# Mutating a minibinder against ribonuclease VapC

The target, ribonuclease VapC from a Chloroflexota bacterium: MNTYLLDTNIVSGIIRKELAPAQRLRAAIVAEDTVYLSAVVYYECKRGLLKRDANKQMDALEHVSEELAWGDVLRKDWEDAAQSWANRFNAGAPIEDADLLIAVQAKRLNAILVTDNEKDFDGLGISIENWRKAAE

The starting design, a 94-residue minibinder: DEELRKLAEKLGEFSDDGDDEEGRKWRKYLSLYRLFIFMMEDGGEDNDDEYERALDEMKAETFNDDFYSFMYRFAEEHGLDFEEVEKLYRKYAQ

A model of the two together, with the target as the first chain:
């Protein structure tokens, strides 16, 4: 059994009913895998939809979120993200706060991070899959 | 299909958060059912042959014999009306 954590772009694709990520979500449910919706990802999706008054897509977000496990942000996630931020800053390779929080959550949950921006997460020590690519 | 949506709403009102195998199977089948309805309703791109084939696969995986067996048992155990389950079975079990 696998554990997944979905990035914002993947959740947005499912909301828009893109076939590839929707089929992979279905396969995970069939396999009885755990698929997390990060609180950070929910926030990013929701604020963008609220900004545009996208009521149908907001309903879709809530509908899809009911099929996902909620991934709360713990104090340890904030501590780990702060350390990763400092490491990346000192190495001259800064990374956005949301991506850091999602990455440390995935690591804590022993989850595969599902994203279509694979390079953004290189070197963070987490397993990555891209659900917008055809399965090999 | 409005009958599928109505059944999903009725089943969704019925909370089963048990951690045993029965509870996990309930949530699994309900999730697959809800995801199929979600993808079927106003599917992203109309008339796409690939999209329609994917819906057919999802339908076949959703409405299998195990699904109906579980739905009948669940309805009996919880005092739910069998009529909606029987309509669904007659419509899709072929």
């Amino acid at each position: 059994m696998n554990t997944y954590l979905l990035d914002t772009n993947i959740v947005s694709g499912i909301i828009r009913k893109e076939l590839a990520p929707a089929q992979r979500l279905r396969a995970a449910i069939v396999a009885e895998d755990t698929v997390y919706l990060s609180a950070v990802v929910y926030y990013e999706c929701k604020r963008g939809l609220l900004k545009r008054d996208a009521n149908k897509q907001m309903d879709a977000l809530e509908h899809v979120s009911e099929e996902l496990a909620w991934g709360d942000v713990l104090r340890k996630d904030w501590e780990d993200a702060a350390q990763s931020w400092a490491n990346r800053f000192n190495a001259g390779a800064p990374i956005e706060d949301a991506d850091l929080l999602i990455a440390v959550q995935a690591k804590r949950l022993n989850a595969i991070l599902v994203t279509d921006n694979e390079k953004d997460f290189d070197g963070l020590g987490i397993s990555i899959e891209n659900w917008r690519k055809a399965a090999e | 299909d409005e009958e599928l949506r109505k059944l999903a709403e009725k089943l969704g009102e019925f909370s089963d958060d048990g951690d045993d195998e029965e509870g996990r199977k309930w949530r699994k089948y309900l999730s697959l059912y809800r995801l199929f309805i979600f993808m079927m309703e106003d599917g992203g791109e109309d008339n796409d042959d690939e999209y329609e084939r994917a819906l057919d696969e999802m339908k076949a995986e959703t409405f299998n014999d195990d699904f109906y067996s579980f739905m009948y048992r669940f309805a009996e155990e919880h005092g739910l009306d069998f009529e909606e389950v029987e309509k669904l079975y007659r419509k899709y079990a072929q």

The site is largely helical. The target presents nonpolar side chains (Ile14, Ile15, Leu19, Ala22, Leu25, Ile29, Val30, Ala60, Val64) among charged ones (Lys17, Arg26, Glu32, Glu67). The binder meets them with helix 2, helix 3 and the loop between.

Every structure and binding effect described here is inferred by computation, and none has been measured. Each round mutates the best design so far, called the template, and is compared with it.

## Round 1: L32V and E50K

The binder's Leu32, in helix 2, packs against the target's Ile29 and Val30, while Glu50, in helix 3, lies against target Leu19. The variant is a far poorer predicted binder, with no reliable pose. Valine is shorter and less suited to a helix, and lysine reverses a charge, so either could be responsible. The starting design remains the template.

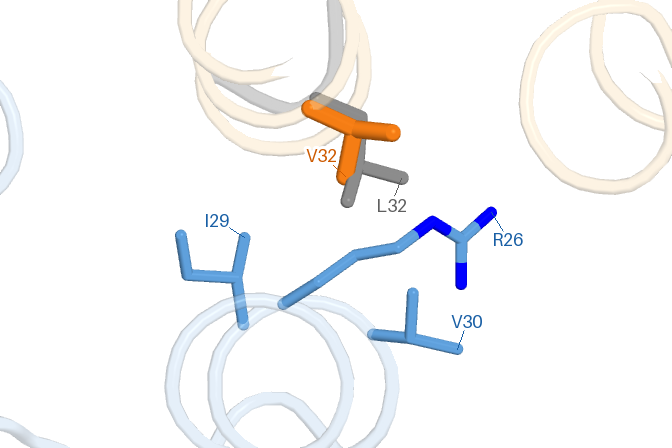
L32V near the target's Arg26, Ile29 and Val30, with the old side chain gray, the new one orange and target residues blue. The close-ups each come from a single predicted structure, whose polar contacts are dashed; the discussion ignores those that don't recur across predictions.

## Round 2: L35M and E61P

Leu35 of helix 2 rests on the target's Leu25 and Arg26, and Glu61 of helix 3 forms a salt bridge with that arginine. These mutations are predicted to impair binding severely, leaving the binder's placement uncertain. Proline removes the charge and tends to break helices, making it the likelier cause, although methionine is not tested alone.

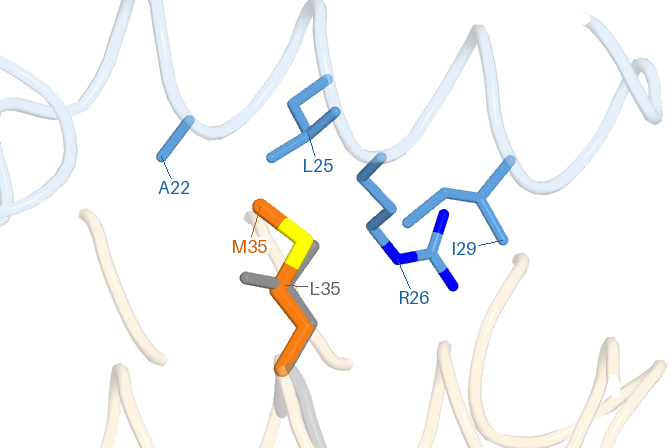
L35M beside the target's Ala22, Leu25, Arg26 and Ile29.

## Round 3: K28L and F38V

Both positions are in helix 2. Lys28 pairs with the target's Glu32 and hydrogen-bonds to the backbone of Val30. Phe38 nestles among target Ile15, Lys17, Ala60, His63 and Val64, with its backbone bonded to Lys17. By the model, this variant is much less likely to bind, and no dependable complex emerges. Leucine cannot make lysine's polar bonds, and valine probably underfills the ring's space.

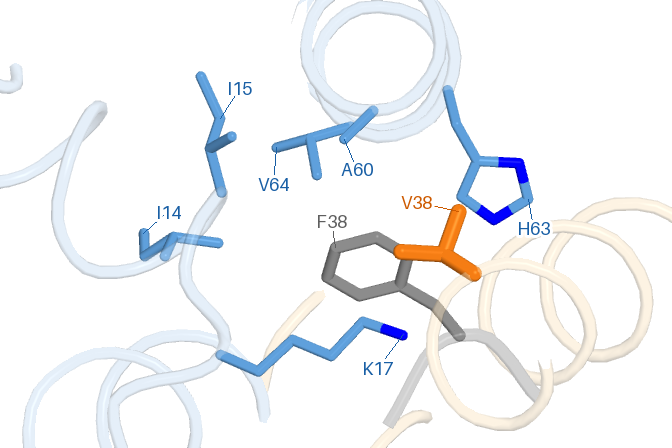
F38V among the target's Ile15, Lys17, Ala60, His63 and Val64.

## Round 4: E41S and M58S

Glu41, in the loop after helix 2, hydrogen-bonds through its backbone to target Lys17. Met58, in helix 3, packs on target Arg26. The pair is predicted to destabilize the complex greatly, and the pose is unresolved. Serine is probably too small to cover arginine's hydrocarbon stem, and losing Glu41 removes a negative charge near the lysine.

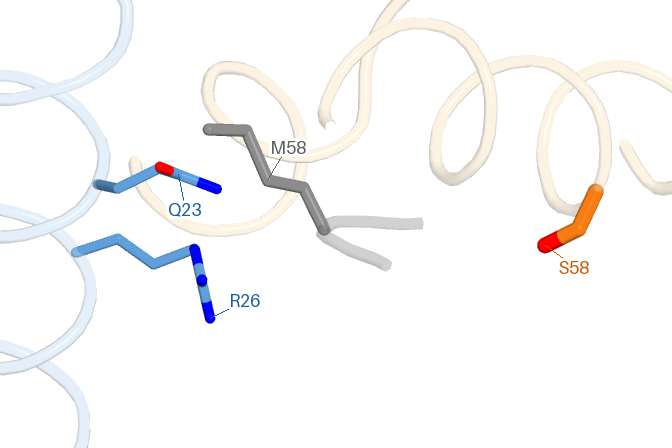
M58S with the target's Gln23 and Arg26.

## Round 5: A54Y and M58D

In helix 3, Ala54 sits against target Leu19 and Met58 against target Arg26. Predicted binding diminishes sharply, with no trustworthy pose to inspect. Tyrosine may crowd a spot sized for a methyl group. Aspartate complements arginine's charge, but it is short and may be a poor substitute for nonpolar packing.

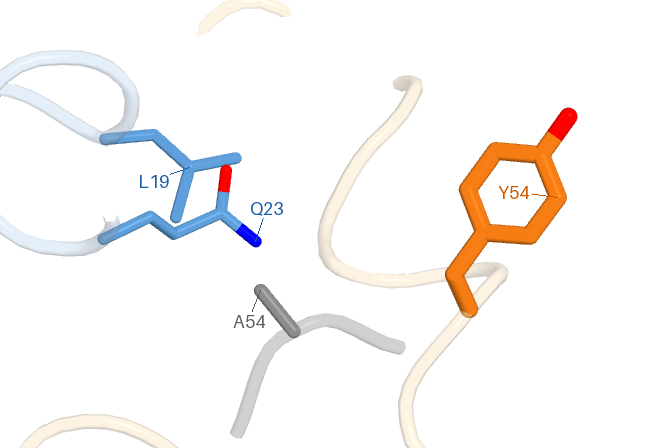
A54Y next to the target's Leu19 and Gln23.

## Round 6: L35N and M58I

The binder's Leu35 and Met58 both touch target Arg26, and Leu35 also reaches Leu25. The result is a much poorer predicted binder that the model cannot place with confidence. Asparagine brings a polar amide into a greasy contact, while isoleucine, though nonpolar, may lack methionine's reach and flexibility.

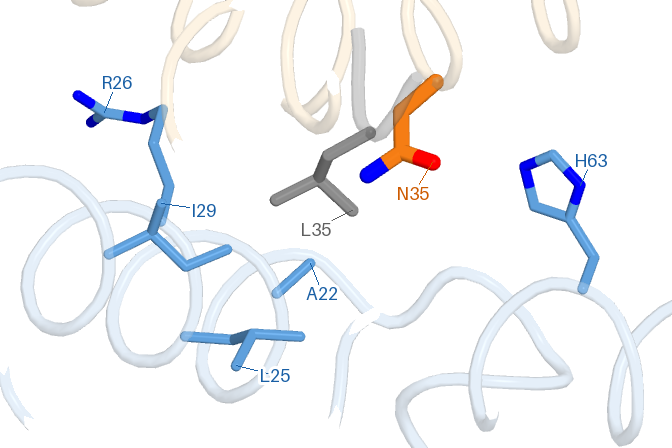
L35N facing the target's Ala22, Leu25, Arg26 and Ile29.

## Round 7: E13K and D66E

Neither Glu13, in a binder loop, nor Asp66, in helix 4, keeps contact with the target. Predicted binding is essentially unchanged. The replacements also stay clear of the target, which may explain why even a charge reversal is tolerated. The template stays as it is.

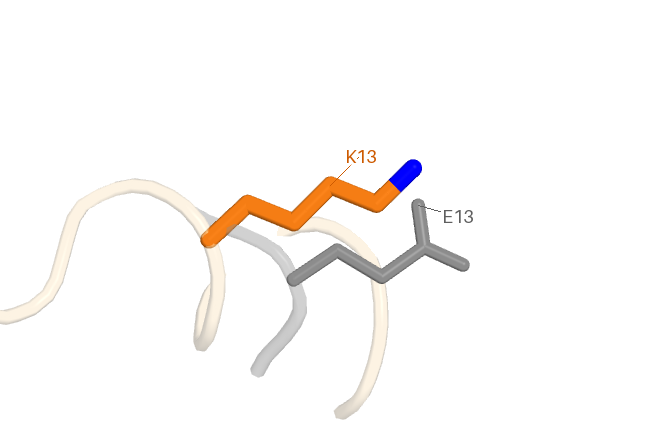
E13K, with no target residue near enough to be drawn.

## Round 8: K28R and Y51H

The binder's Lys28 bonds to target Glu32 and the Val30 backbone, while Tyr51, in helix 3, packs on target Leu19. The mutations are predicted to impair binding. Arg28 keeps the salt bridge and adds packing on Ile29, but lacks the hydrogen bond to Val30. His51 still touches Leu19, and the binder's Met58 and Glu61 gain packing. The missing bond or histidine's smaller, more polar ring may outweigh these gains.

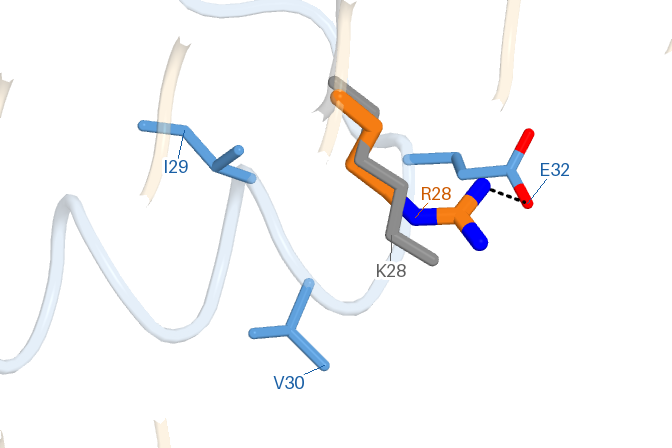
K28R with the target's Ile29, Val30 and Glu32.

## Round 9: K28M and L32F

Lys28 and Leu32, a turn apart on helix 2, share target Val30, with Lys28 also bridging to Glu32 and Leu32 touching Ile29. The model finds this variant far less likely to bind and settles on no clear pose. Methionine, like leucine earlier, cannot form the salt bridge, and phenylalanine may be too bulky here.

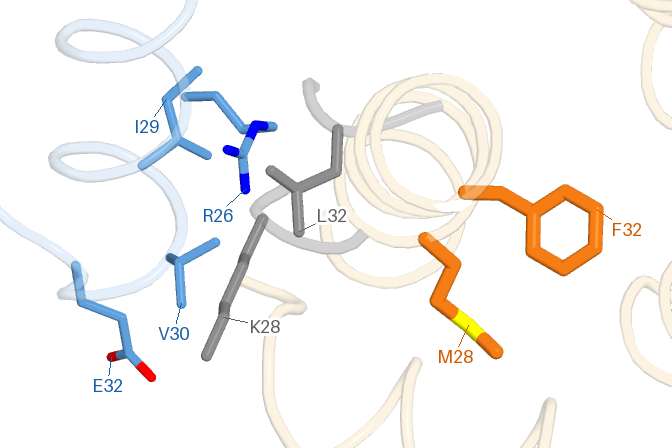
K28M and L32F against the target's Arg26, Ile29, Val30 and Glu32.

## Round 10: G44E and Y51E

The binder's Gly44 lies in a loop without lasting target contact, and Tyr51 covers target Leu19. This is a poorer predicted binder. Glu44 makes no steady contact, and Glu51 still touches Leu19, but the binder's Ala54 no longer does. As with histidine, a smaller, more polar residue probably shelters the leucine less well, though replacing glycine could also strain the loop.

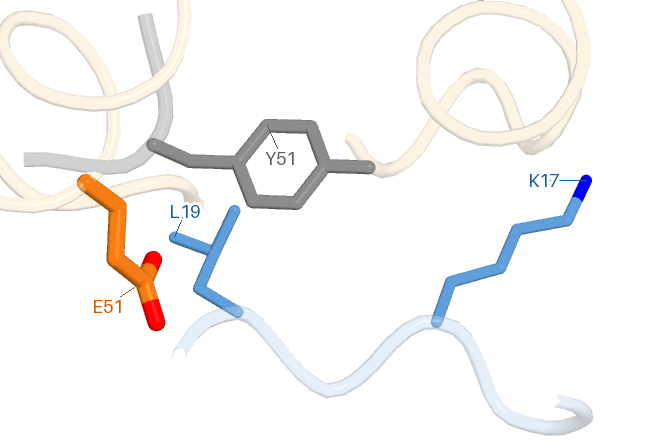
Y51E near the target's Lys17 and Leu19.

## Round 11: G23D and E61D

Gly23, in helix 2, has no steady target partner, whereas Glu61 pairs with target Arg26. Together the mutations are predicted to destabilize the complex. Asp61 retains the salt bridge and packs on the arginine, and Asp23 stays off the target, so the contacts do not explain the loss. Aspartate's weaker helix preference compared with glutamate is one possibility.

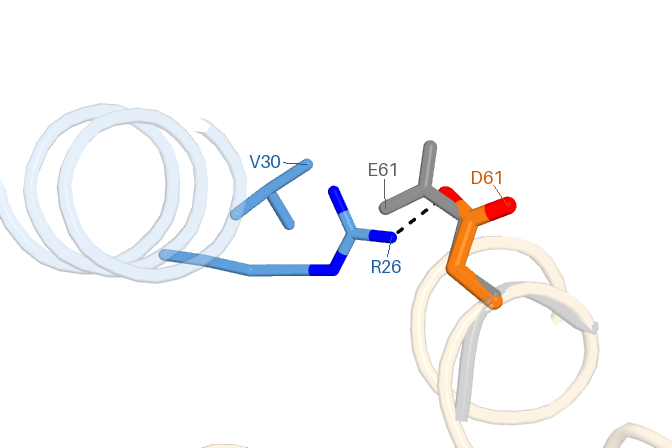
E61D with the target's Arg26 and Val30.

## Round 12: D16P and D48S

Asp16 and Asp48 occupy binder loops, and neither holds a contact with the target. The pair is predicted to improve binding. Pro16 and Ser48 make no steady contacts either, but the backbone of the binder's Asp42 gains a hydrogen bond to target Lys17. Proline may stiffen its loop, or removing negative charges may ease repulsion within this acidic binder. Both mutations are carried into the new template.

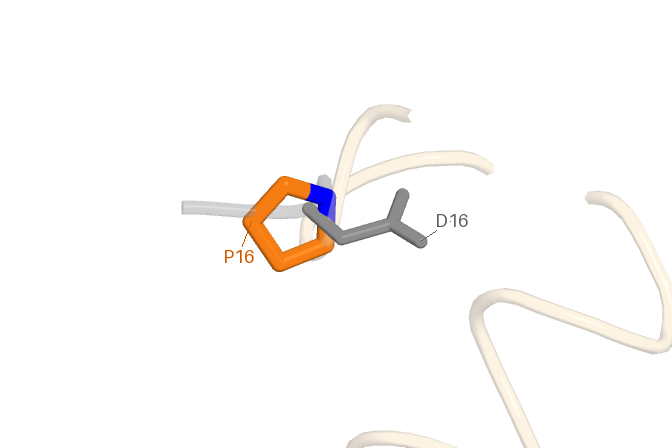
D16P, with no target residue within drawing range.

## Round 13: S31G and I37V

In helix 2, Ser31 packs on target Ile29 and hydrogen-bonds to Glu67, while Ile37 has no regular target contact. The variant is less likely to bind than the new template, by the model. Gly31 only grazes those residues, and Val37 stays out of contact. The salt bridges from binder Lys28 to target Glu32 and from binder Arg34 to target Glu67 also disappear. Glycine removes the hydroxyl and may loosen the helix that positions both.

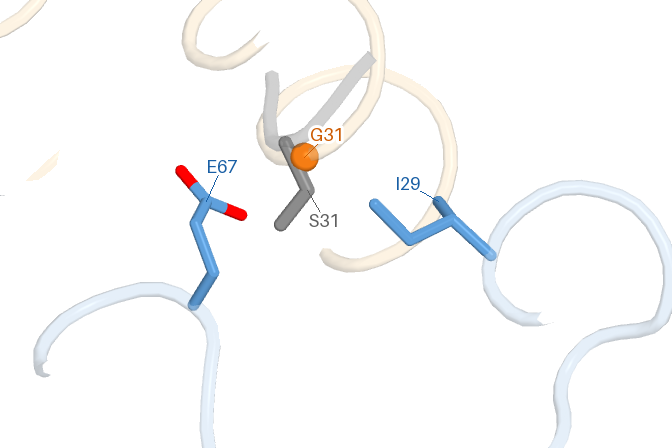
S31G beside the target's Ile29 and Glu67.

## Round 14: R24F and R34I

In the current template, Arg24 of helix 2 pairs with target Glu32. Arg34, further along, pairs with target Glu66 and Glu67 and bonds to the His63 backbone. Replacing them is predicted to diminish binding drastically, and no convincing pose remains. Nonpolar side chains presumably leave these target acids without their partners.

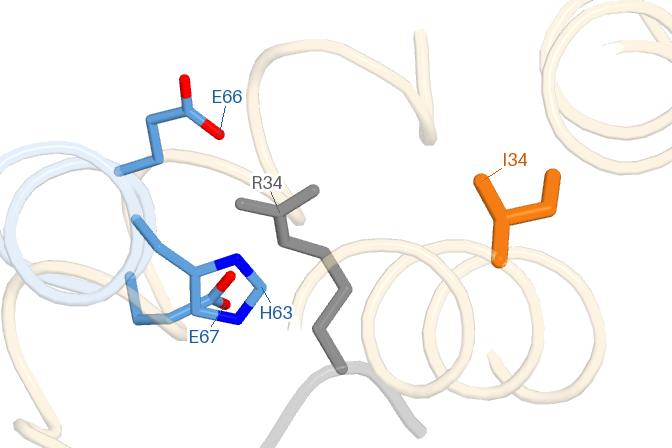
R34I with the target's His63, Glu66 and Glu67.

## Round 15: L32V and E41W

The binder's Leu32 now packs on target Arg26, Ile29 and Val30, and the Glu41 backbone bonds to target Lys17. A large destabilization of the complex is predicted. The pose shifts, and neither Val32 nor Trp41 keeps a steady contact. Binder Lys28 loses its packing on Val30, Phe38 its packing on Ile14, and Asp42 its bond to Lys17. Both L32V variants fare badly, suggesting that leucine's reach matters, but tryptophan could also distort the loop.

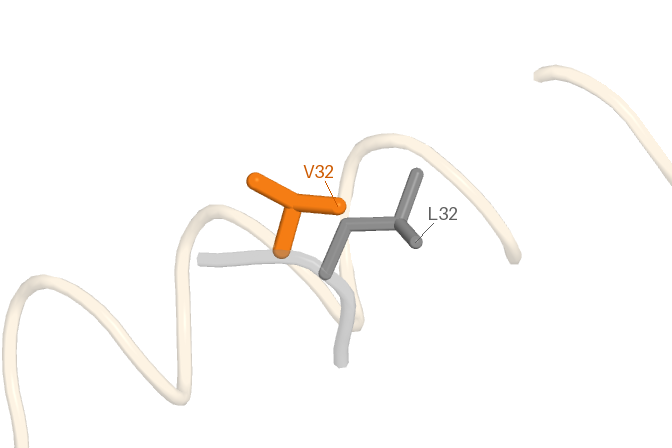
L32V, with no target residue close enough to show.

## Round 16: S31T and F38L

The binder's Ser31 touches target Ile29 and bonds to Glu67. Phe38 sits among target Ile14, Ile15, Lys17, Ala60 and Val64. Predicted binding is strongly impaired, and the model offers no firm pose. Though both swaps look conservative, threonine's extra methyl may crowd the interface, and leucine lacks phenylalanine's broad, flat surface.

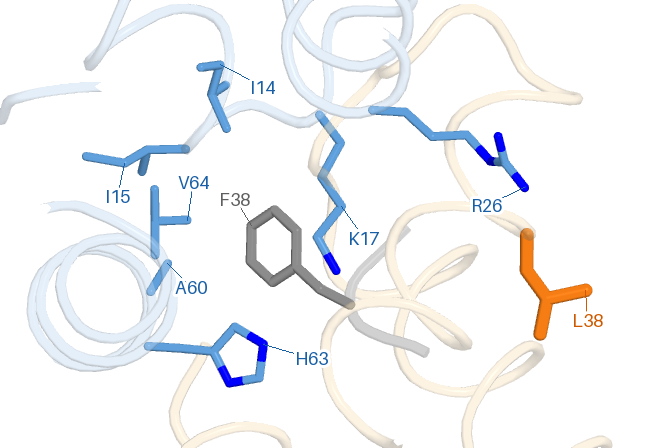
F38L among the target's Ile14, Ile15, Lys17, Ala60 and Val64.

## Round 17: R34S and F38Y

The binder's Arg34 engages target Glu66 and Glu67, and Phe38 fills the neighboring nonpolar pocket. This combination gives a far poorer predicted binder. Ser34 scarcely reaches Glu67. Tyr38 hydrogen-bonds to the Ile15 backbone but gives up Ile14 and Val64, and binder Leu32 loses Arg26. The new bond apparently cannot offset the lost salt bridges and packing.

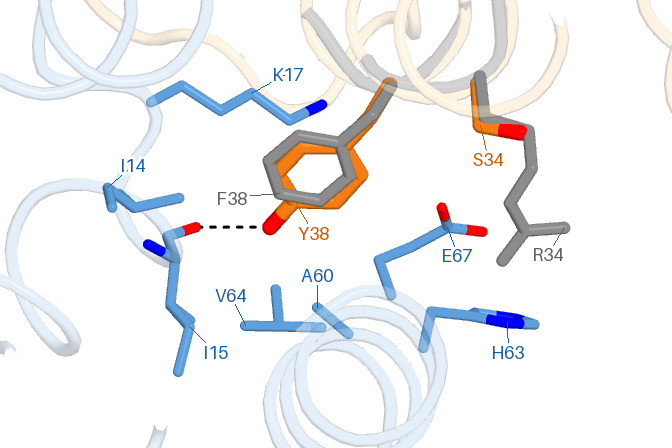
F38Y and R34S with the target's Ile14, Ile15, Lys17, Val64 and Glu67.

## Round 18: F38H and E41V

The backbones of binder Phe38 and Glu41 both bond to target Lys17, while the phenyl ring fills its pocket. The model makes this variant less likely to bind. His38 still touches Ile15 and Lys17 and bonds to the Ile14 backbone, but leaves Ala60 and Val64. Val41 and binder Asp42 both lose their bonds to Lys17. A polar ring probably suits the pocket less well, and valine may reshape the loop.

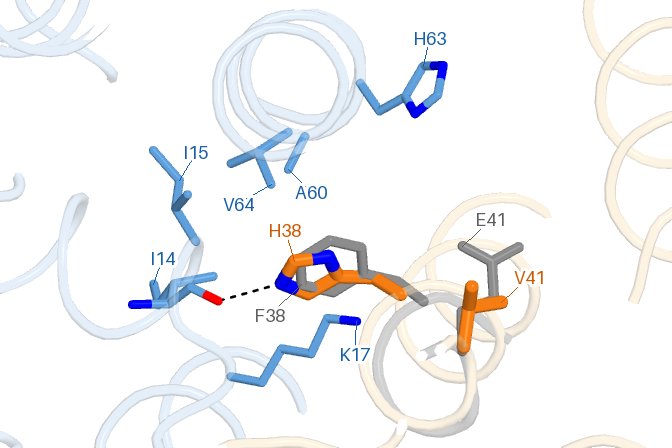
F38H and E41V near the target's Ile14, Ile15, Lys17, Ala60 and Val64.

## Round 19: Y89F and Q94N

Tyr89, in helix 5, and Gln94, at the binder's C terminus, make no sustained target contact. These mutations are predicted to boost binding. The new residues also stay off the target, yet binder Lys25 gains a salt bridge to target Glu32, and the Met58 backbone bonds to target Arg26. Meanwhile, Phe38 loses Ile14 and Asp42 loses its bond to Lys17. The benefit is presumably indirect, perhaps through the binder's own packing. Both mutations are kept.

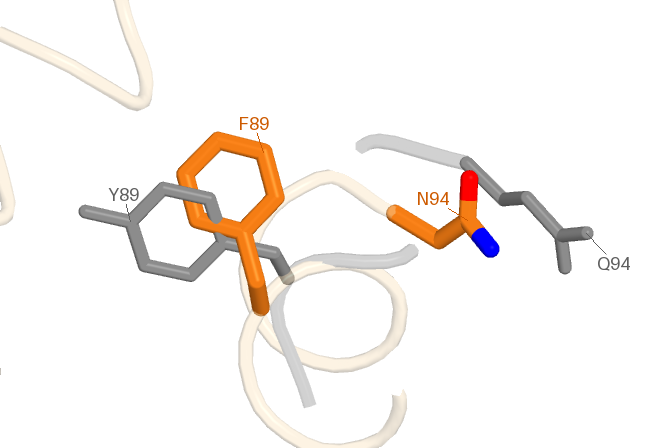
Y89F and Q94N, with no target residue near enough to appear.

## The resulting design

The best design overall carries D16P, D48S, Y89F and Q94N. It is a far better predicted binder than the start, with a confidently modelled interface.

Its sequence: DEELRKLAEKLGEFSPDGDDEEGRKWRKYLSLYRLFIFMMEDGGEDNSDEYERALDEMKAETFNDDFYSFMYRFAEEHGLDFEEVEKLFRKYAN

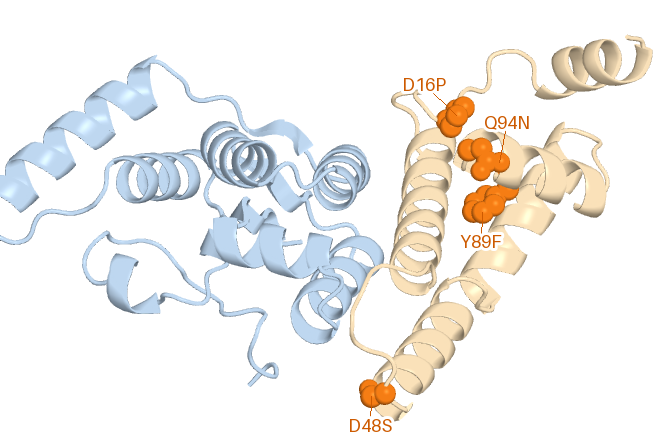
The whole final complex, with the target pale blue, the binder pale orange and side chains that differ from the start as orange spheres.

## What this target wants from a binder

The predictions favor a nonpolar center on helix 2: Phe38 among the target's Ile15, Ala60 and Val64, Leu35 on Leu25 and Arg26, Leu32 on Ile29 and Val30, and Met39 by Lys17 and Ala22. On helix 3, they favor a large aromatic Tyr51 and a small Ala54 over target Leu19, and a flexible Met58 along Arg26.

Around this center, they favor complementary polar groups. The binder's Lys25 and Lys28 meet target Glu32, Ser31 and Arg34 meet Glu67, Glu61 and Thr62 meet Arg26, and the backbones of Phe38 and Glu41 hold Lys17.

The predictions argue against removing these charges, shrinking or polarizing the nonpolar contacts, crowding small positions, and putting glycine or proline into the contact helices. Because mutations come in pairs, each individual preference remains an inference. Both predicted gains come from residues that do not steadily touch the target, so the model favors preserving this binding face and tuning the scaffold behind it.